# Substitutions in an antibody Fv against a DUF1279 protein

The target is a DUF1279 domain-containing protein from Actinomycetota. Its binding site is largely helical, bringing the C-terminal stretch together with a helix-to-loop junction and the N-terminal loop.

Target sequence: MKTPVKPRPNILWRMFVLGGVGSMVAVSVDDNAWEALDEATGGAVDRDTVRATTVGLFGLHLVESLIVWRSARKAGLDRPGKWARAALLWGFPVMRRVRKARRMELAA

Starting Fv: VH: QVQLQESGPGLVKPSETLSLTCTVSGGSIDNEYYLWTWIRQSPGKGLEWIGHITYSGYTNYNPSLKSRLTISIDTSKTQFSLKLSSVTAADTAIYYCVRVDAETRVRIWGQGTMVTVSS VL: DIQMTQSPSSLSASVGDRVTITCQASQDVDTNLNWYQQKPGKAPKLLIYDASTLQTGVPSRFSGSGSGTDFTFTISSLQPEDIATYFCQHVGADSKAFGGGTKVEIK

Predicted starting complex, target first:
């Protein structure tokens, strides 16, 4: 069954996520990336706070992925795993998109 | 006022193709939230959802009919259509076209057309 | 495929009576269930969606409840204009199945 709503967000959001998550991971694990950030911010940012936030972000994406998977499966949407992978990768916009897909498919 | 009207032959022979057209008047057809829907009702099977199409051409079909079913839309004529091939007596029913607004749940129904499958 | 078993198939009640109709789904359908009213010679009219939400313009004497597999439709005080056949419908992306209907008559 086709749906008029696709899981994947637009390219600008995807670039933002890749850049943002990539930067946070780099600061968390690479001393050179951390030192660059520490110097650029004048010591205003705590590295352990960045690490905790990064772990929290991955945890949030996992929770969002499970919510989206359950939401897609309960509605009978095609390929709930595709929705879950999109939410794991791209986060919150996929939740808005699965809600729209459900509205369209469950209205009739 | 938006109105939907079914048209097509009322009698179709077994094994042939049932073909119906729904003409939409008094409103737009290009809203992304509209599901252009076919539903039928018979004494034997009651109400049955056949399928629907969006103005962009995305279709969703009842799995039990999918192999025999085509729904299409002609936005320039403000029409959408149903073709059901290889019909049998089990396909005898009143056929309704329906505009379903997925945002409001509001439905606009055609008046229905009786289609009889008989030799 | 999900099947909806609706009961009773018919009932007769007096004006002012509380009328209860049930639907049972063959599998868990969450709250993805609609209720319709159909008068003779007319197309069905949506009364309730999402198991319990009244459609705009529907009188408050109509109500729905339930989730999962067991659903109930209630008319709190039957009126003469409520003579009709009532249907439930499961609405999923891959299954949209109607119940067999309940004909409601006045004694």
């Amino acid at each position: 069954m086709k749906t008029p709503v696709k899981p994947r967000p637009n390219i600008l959001w995807r670039m933002f996520v890749l850049g943002g998550v990539g930067s946070m991971v780099a600061v968390s694990v690479d001393d050179n990336a951390w030192e660059a950030l520490d110097e650029a911010t004048g010591g205003a940012v705590d590295r352990d706070t960045v690490r905790a936030t990064t772990v929290g972000l991955f945890g949030l994406h996992l929770v969002e992925s499970l919510i989206v998977w359950r939401s897609a499966r309960k509605a009978g949407l095609d390929r709930p795993g595709k929705w879950a992978r999109a939410a794991l990768l791209w986060g919150f916009p996929v939740m808005r998109r699965v809600r729209k897909a459900r509205r369209m498919e469950l209205a009739a | 006022q938006v109105q939907l009207q079914e048209s097509g032959p009322g009698l179709v022979k077994p094994s042939e193709t049932l073909s119906l057209t729904c003409t939409v008047s008094g409103g737009s057809i290009d809203n992304e939230y509209y599901l252009w829907t076919w539903i039928r009702q018979s004494p034997g099977k009651g109400l049955e959802w056949i399928g629907h199409i969006t103005y962009s051409g995305y279709t969703n079909y009842n799995p039990s009919l999918k192999s025999r079913l085509t729904i299409s839309i002609d936005t320039s004529k403000t029409q959408f259509s149903l073709k059901l091939s290889s019909v049998t007596a089990a396909d005898t029913a009143i056929y309704y076209c329906v505009r379903v607004d997925a945002e409001t749940r509001v439905r606009i129904w055609g008046q229905g057309t009786m289609v009889t499958v008989s030799s | 495929d999900i099947q909806m078993t609706q009961s009773p198939s018919s009932l007769s009640a007096s004006v002012g009576d509380r009328v209860t109709i049930t639907c049972q789904a063959s599998q868990d359908v969450d709250t993805n269930l609609n209720w319709y009213q159909q008068k003779p010679g007319k197309a069905p009219k949506l009364l309730i969606y999402d198991a319990s939400t009244l459609q705009t313009g529907v009188p408050s004497r109509f109500s729905g409840s339930g989730s999962g597999t067991d659903f109930t439709f209630t008319i709190s005080s039957l009126q003469p204009e409520d003579i009709a056949t009532y249907f439930c419908q499961h609405v999923g992306a891959d299954s949209k199945a109607f119940g067999g209907g309940t004909k409601v008559e006045i004694k």

Heavy- and light-chain residues carry the prefixes H: and L:, target residues carry none, and numbering is sequential along each chain. All structures and effects on binding are computed, and none has been tested by experiment.

In the starting design, H:E32 and L:D30 form salt bridges with K100 and K74, respectively. Nonpolar side chains meet the C-terminal stretch: H:L35 lies against M104 and A108, L:V91 against L106, and H:V100 against A107. Each design is built on the running best and compared with it.

## Design 1: L:Q89Y + L:G92N

These CDR-L3 substitutions give a design predicted to bind better than the start. L:Y89 keeps glutamine's hydrogen bond to the A108 backbone and also rests against that residue. L:N92 settles against A75, which glycine only grazed. The added packing may outweigh L:K96's lost contacts with E105 and A108. Both substitutions are carried forward.

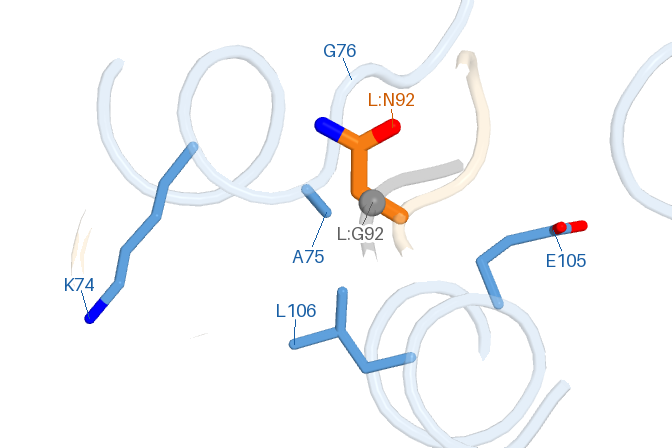
L:G92N, with the old residue in gray, the new side chain in orange, and target residues K74, A75, G76, E105 and L106 in blue. Here and below, any dashes link polar atoms that lie close in one sampled model; only those that persist from model to model count as bonds in the text.

## Design 2: L:V91A

With L:V91A, the design ranks worse. Valine fits against L106 and A108, whereas alanine hardly reaches them. Removing two methyl groups probably leaves this nonpolar patch underfilled, and valine stays.

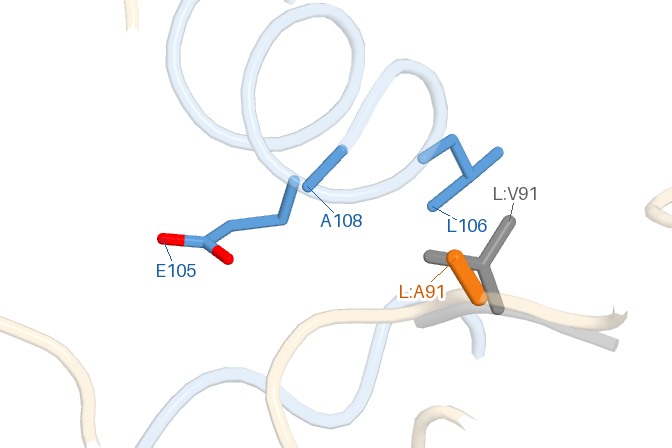
L:V91A beside target residues E105, L106 and A108.

## Design 3: H:V100A + H:R107Y

The combination H:V100A + H:R107Y is far less likely to bind, by the model. In CDR-H3, alanine gives up most of valine's contact with A107. Tyrosine touches A107 and hydrogen-bonds to its backbone, but lacks arginine's bond to the A108 backbone. Either loss could loosen the hold on the target's tail, and neither substitution is kept.

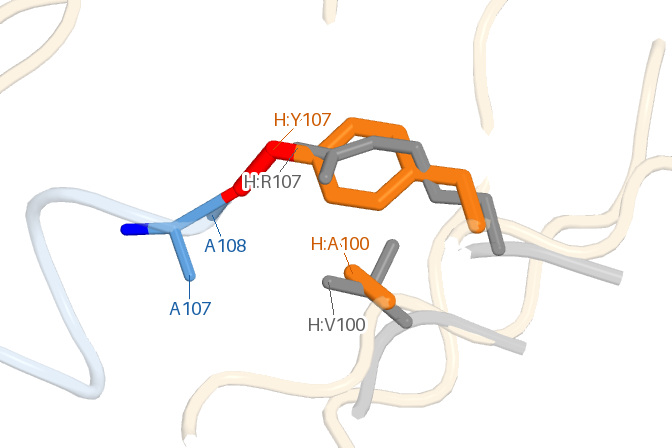
H:V100A and H:R107Y with target residues A107 and A108.

## Design 4: H:Y33W

H:Y33W leaves the ranking about the same. The larger ring extends this CDR-H1 residue's contact from K100 to R103 and M104, and H:A102 gains a backbone hydrogen bond to R103. However, H:R105 leaves A107 and sits near the similarly positive R103. Gains and losses may cancel, and the running best is unchanged.

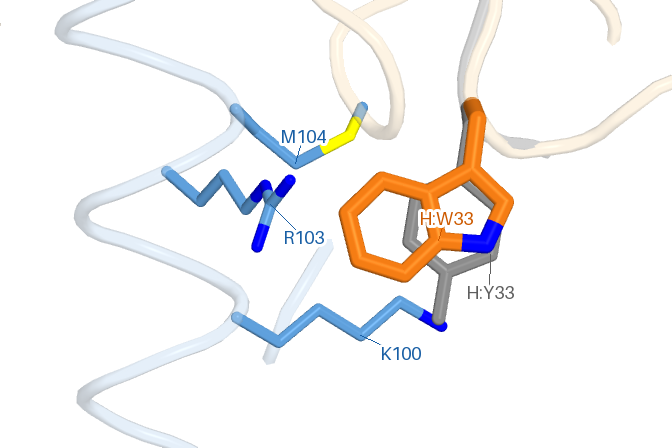
H:Y33W alongside target residues K100, R103 and M104.

## Design 5: H:T59N

The H:T59N design is predicted to bind better. Threonine at this CDR-H2 position has no stable contact with the target, while asparagine makes a backbone hydrogen bond with K2. Neighboring H:Y58 also gains a hydrogen bond to E105, suggesting that the benefit lies in how the loop sits. This becomes the running best.

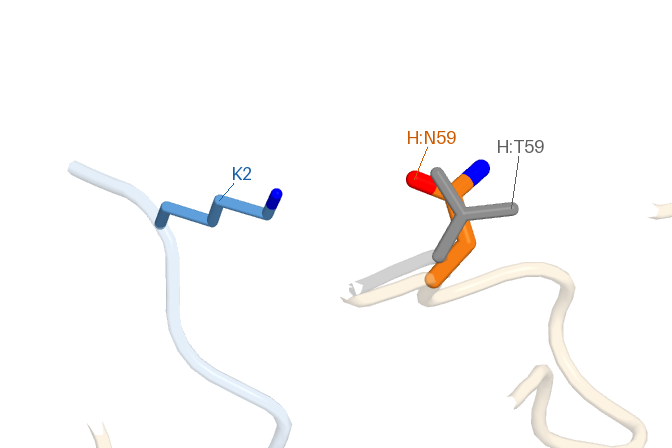
H:T59N and target residue K2.

## Design 6: L:N92G

Restoring glycine with L:N92G ranks far worse. Contact with A75 fades, and H:R105 again trades A107 for a position near R103. This single reversion shows that L:N92 matters in the running best, perhaps by filling space at A75 or by making the loop less flexible than glycine does. Asparagine stays.

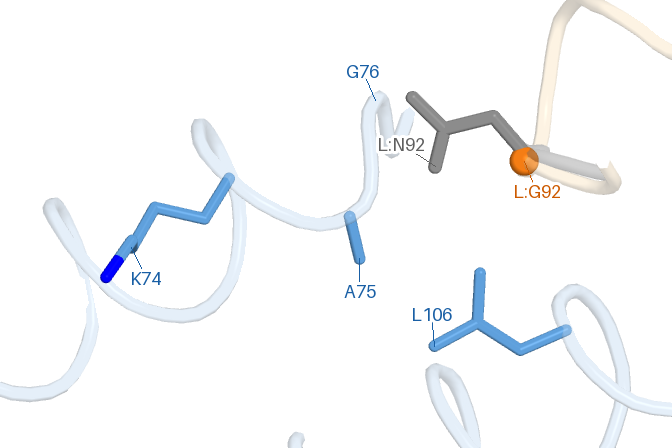
L:N92G near target residues K74, A75, G76 and L106.

## Design 7: H:V100N + L:A93R

By the model, H:V100N + L:A93R is less likely to bind. L:R93 preserves alanine's backbone hydrogen bond with A75, reaches M1 and T3, and forms a salt bridge with D78. Meanwhile, polar H:N100 only skims A107, and the bond from H:Y58 to E105 disappears. Peripheral gains apparently fail to repay losses along the C-terminal stretch, and the pair is dropped.

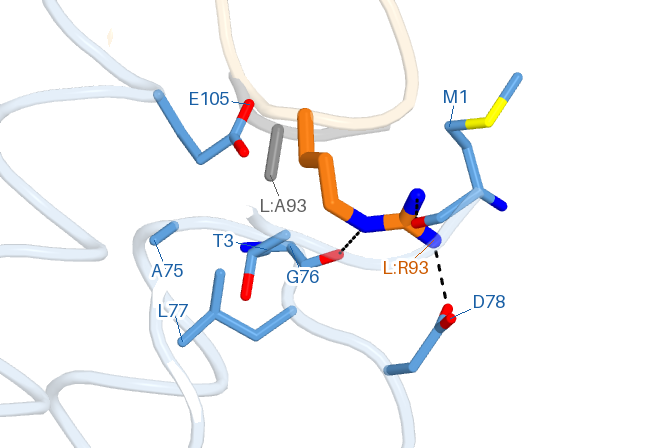
L:A93R among target residues M1, T3, A75, G76, L77, D78 and E105.

## Design 8: H:Y58R + H:R105M

H:Y58R + H:R105M ranks worse and is not kept. H:Y58 lies along K2, T3 and P4 and hydrogen-bonds to E105. Arginine retains only P4 and brings a positive charge near K6. H:M105 spreads across R103, L106 and A107, but that broader contact seems insufficient to offset the loss of the ring.

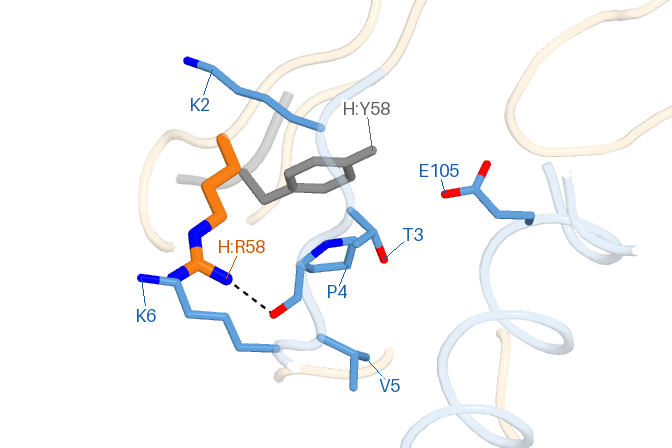
H:Y58R with target residues K2 through K6 and E105.

## Design 9: H:E32T + H:Y58E

The model predicts worse binding for H:E32T + H:Y58E. Threonine replaces the salt bridge to K100 with a hydrogen bond, and H:E58 keeps only P4 of tyrosine's partners. Lost charge pairing and lost aromatic surface are both plausible causes. The running best stands.

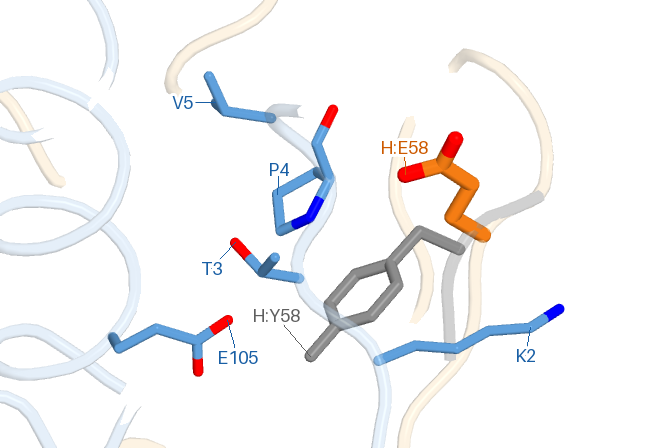
H:Y58E beside target residues K2 through V5 and E105.

## Design 10: H:L35Q + L:V91F

With H:L35Q + L:V91F, the design ranks far worse and is set aside. The model cannot place it reliably, so only the old contacts offer clues. Glutamine would put a polar group where leucine meets M104 and A108, and phenylalanine may crowd valine's space beside L106 and A108.

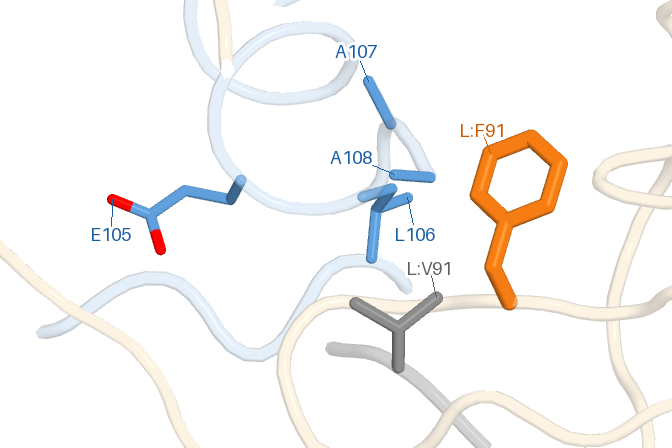
L:V91F with target residues E105 through A108.

## Design 11: H:E32D + L:V91N

H:E32D + L:V91N is predicted to bind far worse. The Fv shifts on the target: the shorter H:D32 meets P4 and V5 instead of pairing with K100, and H:Y58 loses K2, T3 and P4. L:N91 still touches A108 but exchanges nonpolar contact with L106 for a hydrogen bond to its backbone. The new bonds probably reflect a less favorable placement, and neither substitution is retained.

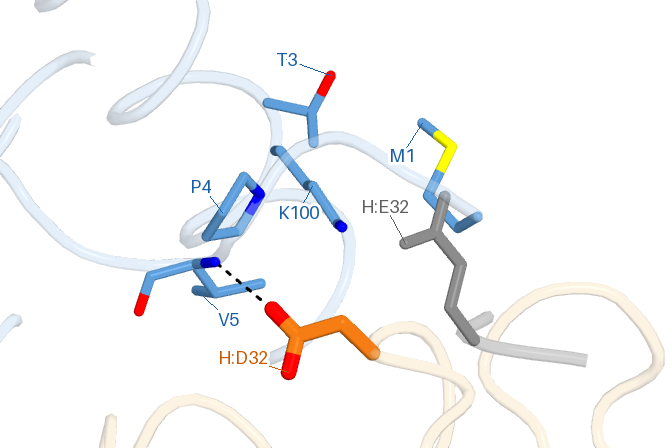
H:E32D and target residues M1, T3, P4, V5 and K100.

## Design 12: H:N59D + L:N92W

The pair H:N59D + L:N92W ranks far worse. Aspartate forms a salt bridge with K2 in place of the backbone hydrogen bond, while tryptophan leans on K74 rather than A75. H:Y58 loses its bond to E105, and L:V91 loses A108. The bulky ring may disturb the seating of CDR-L3, although aspartate could also contribute. Both are dropped.

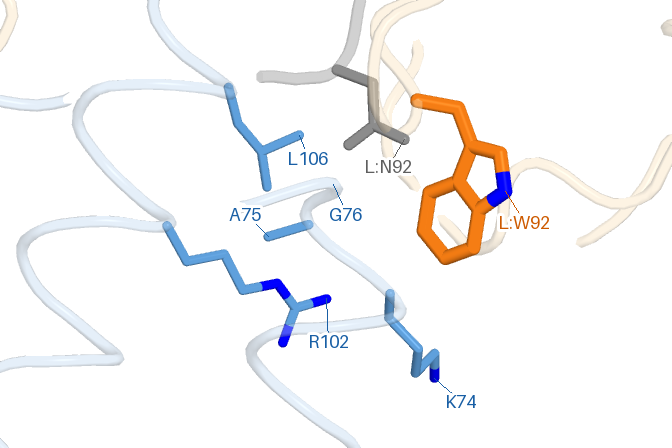
L:N92W near target residues K74, A75, G76, R102 and L106.

## Design 13: H:V100R + L:N92Y

By the model, H:V100R + L:N92Y makes binding far less likely. No dependable complex emerges, so new contacts cannot explain the result. Both side chains are larger than those they replace, making crowding at A107 or A75 a possibility. The running best is unchanged.

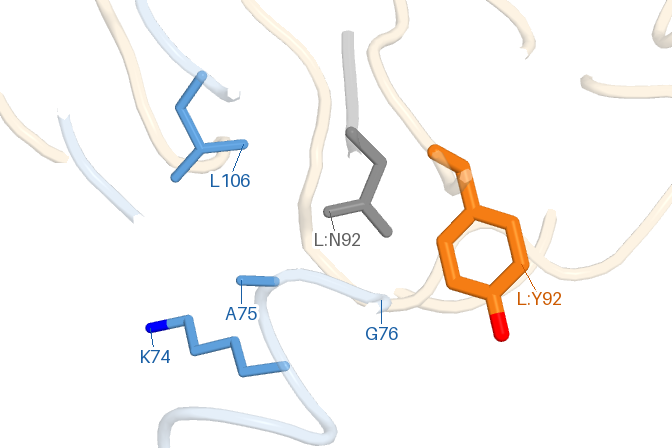
L:N92Y with target residues K74, A75, G76 and L106.

## Design 14: H:Y58Q

On its own, H:Y58Q ranks worse. Glutamine touches P4 but loses K2, T3 and the hydrogen bond to E105, as arginine and glutamate do in designs 8 and 9. This suggests that flexible polar side chains cannot replace tyrosine's combination of a flat ring and a hydroxyl group. Tyrosine stays.

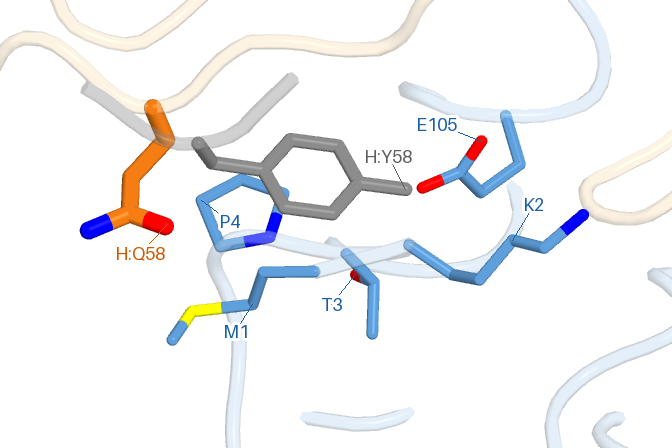
H:Y58Q alongside target residues M1 through P4 and E105.

## Design 15: H:N60W + L:V91F

Predicted binding is far worse with H:N60W + L:V91F, and the pair is discarded. The modeled placement is too uncertain to interpret. Tryptophan may not fit where H:N60 brushes K2 and E105. L:V91F also appears in design 10, with the same result, which casts suspicion on it without isolating its effect.

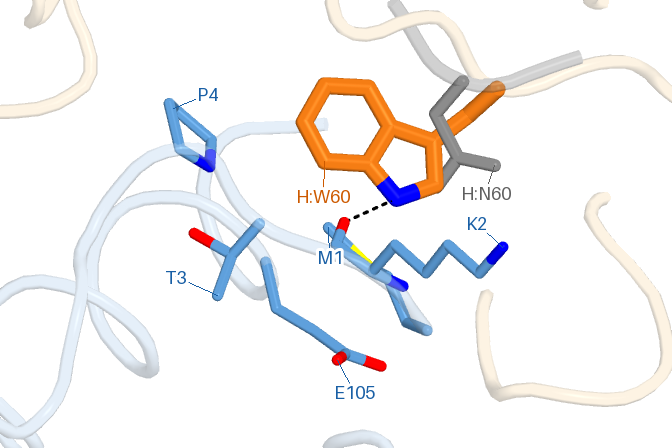
H:N60W with target residues M1 through P4 and E105.

## Design 16: H:Y33W + L:N92L

H:Y33W + L:N92L is more likely to bind, by the model. Tryptophan again extends from K100 to R103 and M104, and leucine keeps the A75 contact with a nonpolar side chain suited to alanine's methyl group. E105 gains a hydrogen bond from H:H52 and a salt bridge from L:K96, although H:V100 loses its contact with A107.

Because H:Y33W alone is neutral in design 4, leucine or the combination probably supplies the gain, though that comparison predates H:T59N. Both substitutions enter the running best.

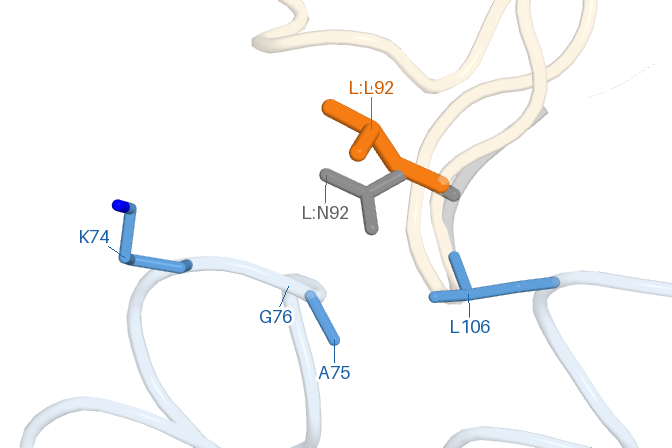
L:N92L beside target residues K74, A75, G76 and L106.

## Design 17: L:N32F + L:A93H

The design carrying L:N32F + L:A93H ranks far worse. In CDR-L1, phenylalanine adds K74 and R102 to asparagine's contact with L106. Histidine, however, loses alanine's backbone-to-backbone hydrogen bond with A75 and its close fit against G76, L77 and E105. H:H52 and H:N60 also lose their bonds to E105. One or both rings may push the loops out of position, and neither is kept.

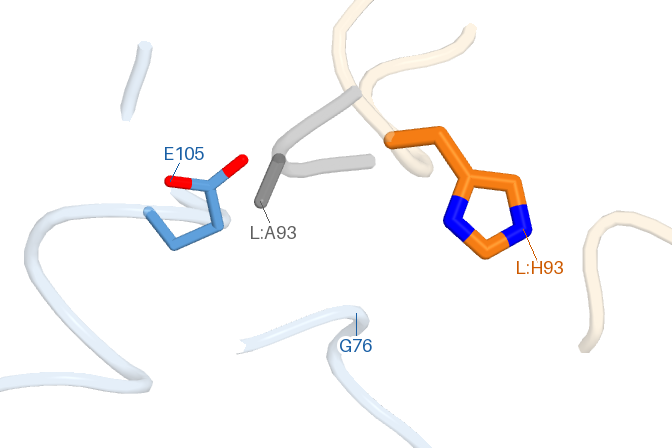
L:A93H with target residues G76 and E105, the old binder superimposed on the new pose.

## Design 18: H:E103Y

With H:E103Y, predicted binding is essentially unchanged. The backbone hydrogen bond to R103 persists, and the ring adds contact with that residue. A backbone interaction plausibly depends little on which of these side chains is present. Glutamate stays.

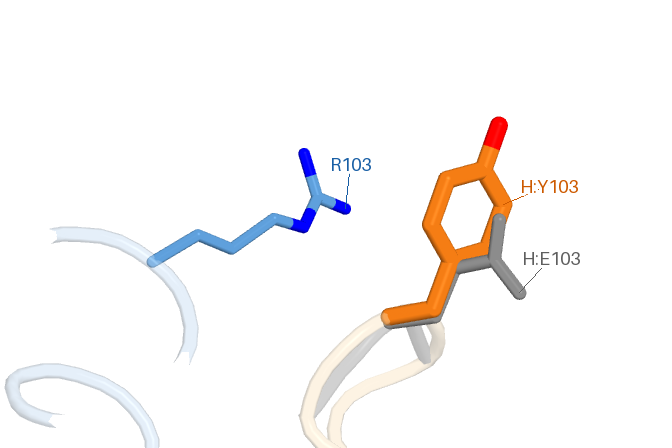
H:E103Y and target residue R103.

## The resulting Fv

The overall best is design 16, which carries H:Y33W + H:T59N + L:Q89Y + L:G92L relative to the start. It ranks far better than the starting Fv, and its interface is predicted with confidence.

Final Fv: VH: QVQLQESGPGLVKPSETLSLTCTVSGGSIDNEWYLWTWIRQSPGKGLEWIGHITYSGYNNYNPSLKSRLTISIDTSKTQFSLKLSSVTAADTAIYYCVRVDAETRVRIWGQGTMVTVSS VL: DIQMTQSPSSLSASVGDRVTITCQASQDVDTNLNWYQQKPGKAPKLLIYDASTLQTGVPSRFSGSGSGTDFTFTISSLQPEDIATYFCYHVLADSKAFGGGTKVEIK

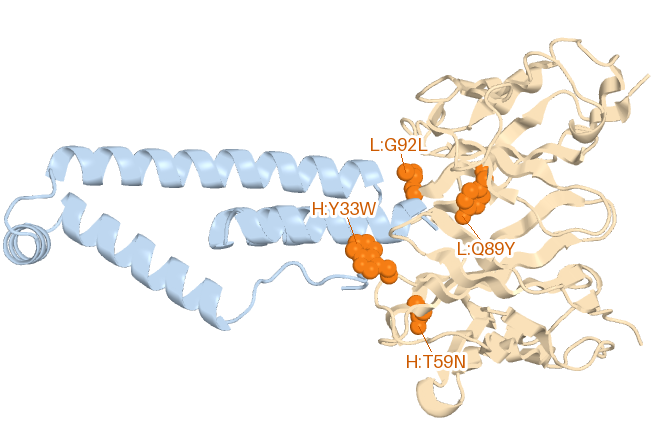
The final complex, with the target in pale blue, the binder in pale orange, and side chains that differ from the start as orange spheres.

## What this target wants from a binder

The predictions favor a close nonpolar fit around the target's C-terminal stretch, with leucine at H:35 against M104 and A108, valine at L:91 against L106 and A108, and an aromatic ring at H:33 beside K100. Polar groups complete the fit. H:R107 and L:Y89 hydrogen-bond to the terminal backbone, while H:H52, H:Y58, H:N60 and L:K96 surround E105. Acidic H:E32 and L:D30 pair with K100 and K74.

At the junction around A75, the model prefers a medium-sized side chain at L:92, leucine or asparagine, followed by a small alanine at L:93. Along the N-terminal loop, it favors tyrosine at H:58 and asparagine at H:59.

The clearest changes to avoid are glycine at L:92, alanine at L:91 and loss of the H:58 ring. Paired substitutions also argue, less directly, against replacing H:V100 or H:E32 and against bulky residues at L:91 through L:93 or H:60. Across these predictions, extra contacts at the rim generally do not compensate for a disturbed fit around A75 and the C-terminal stretch.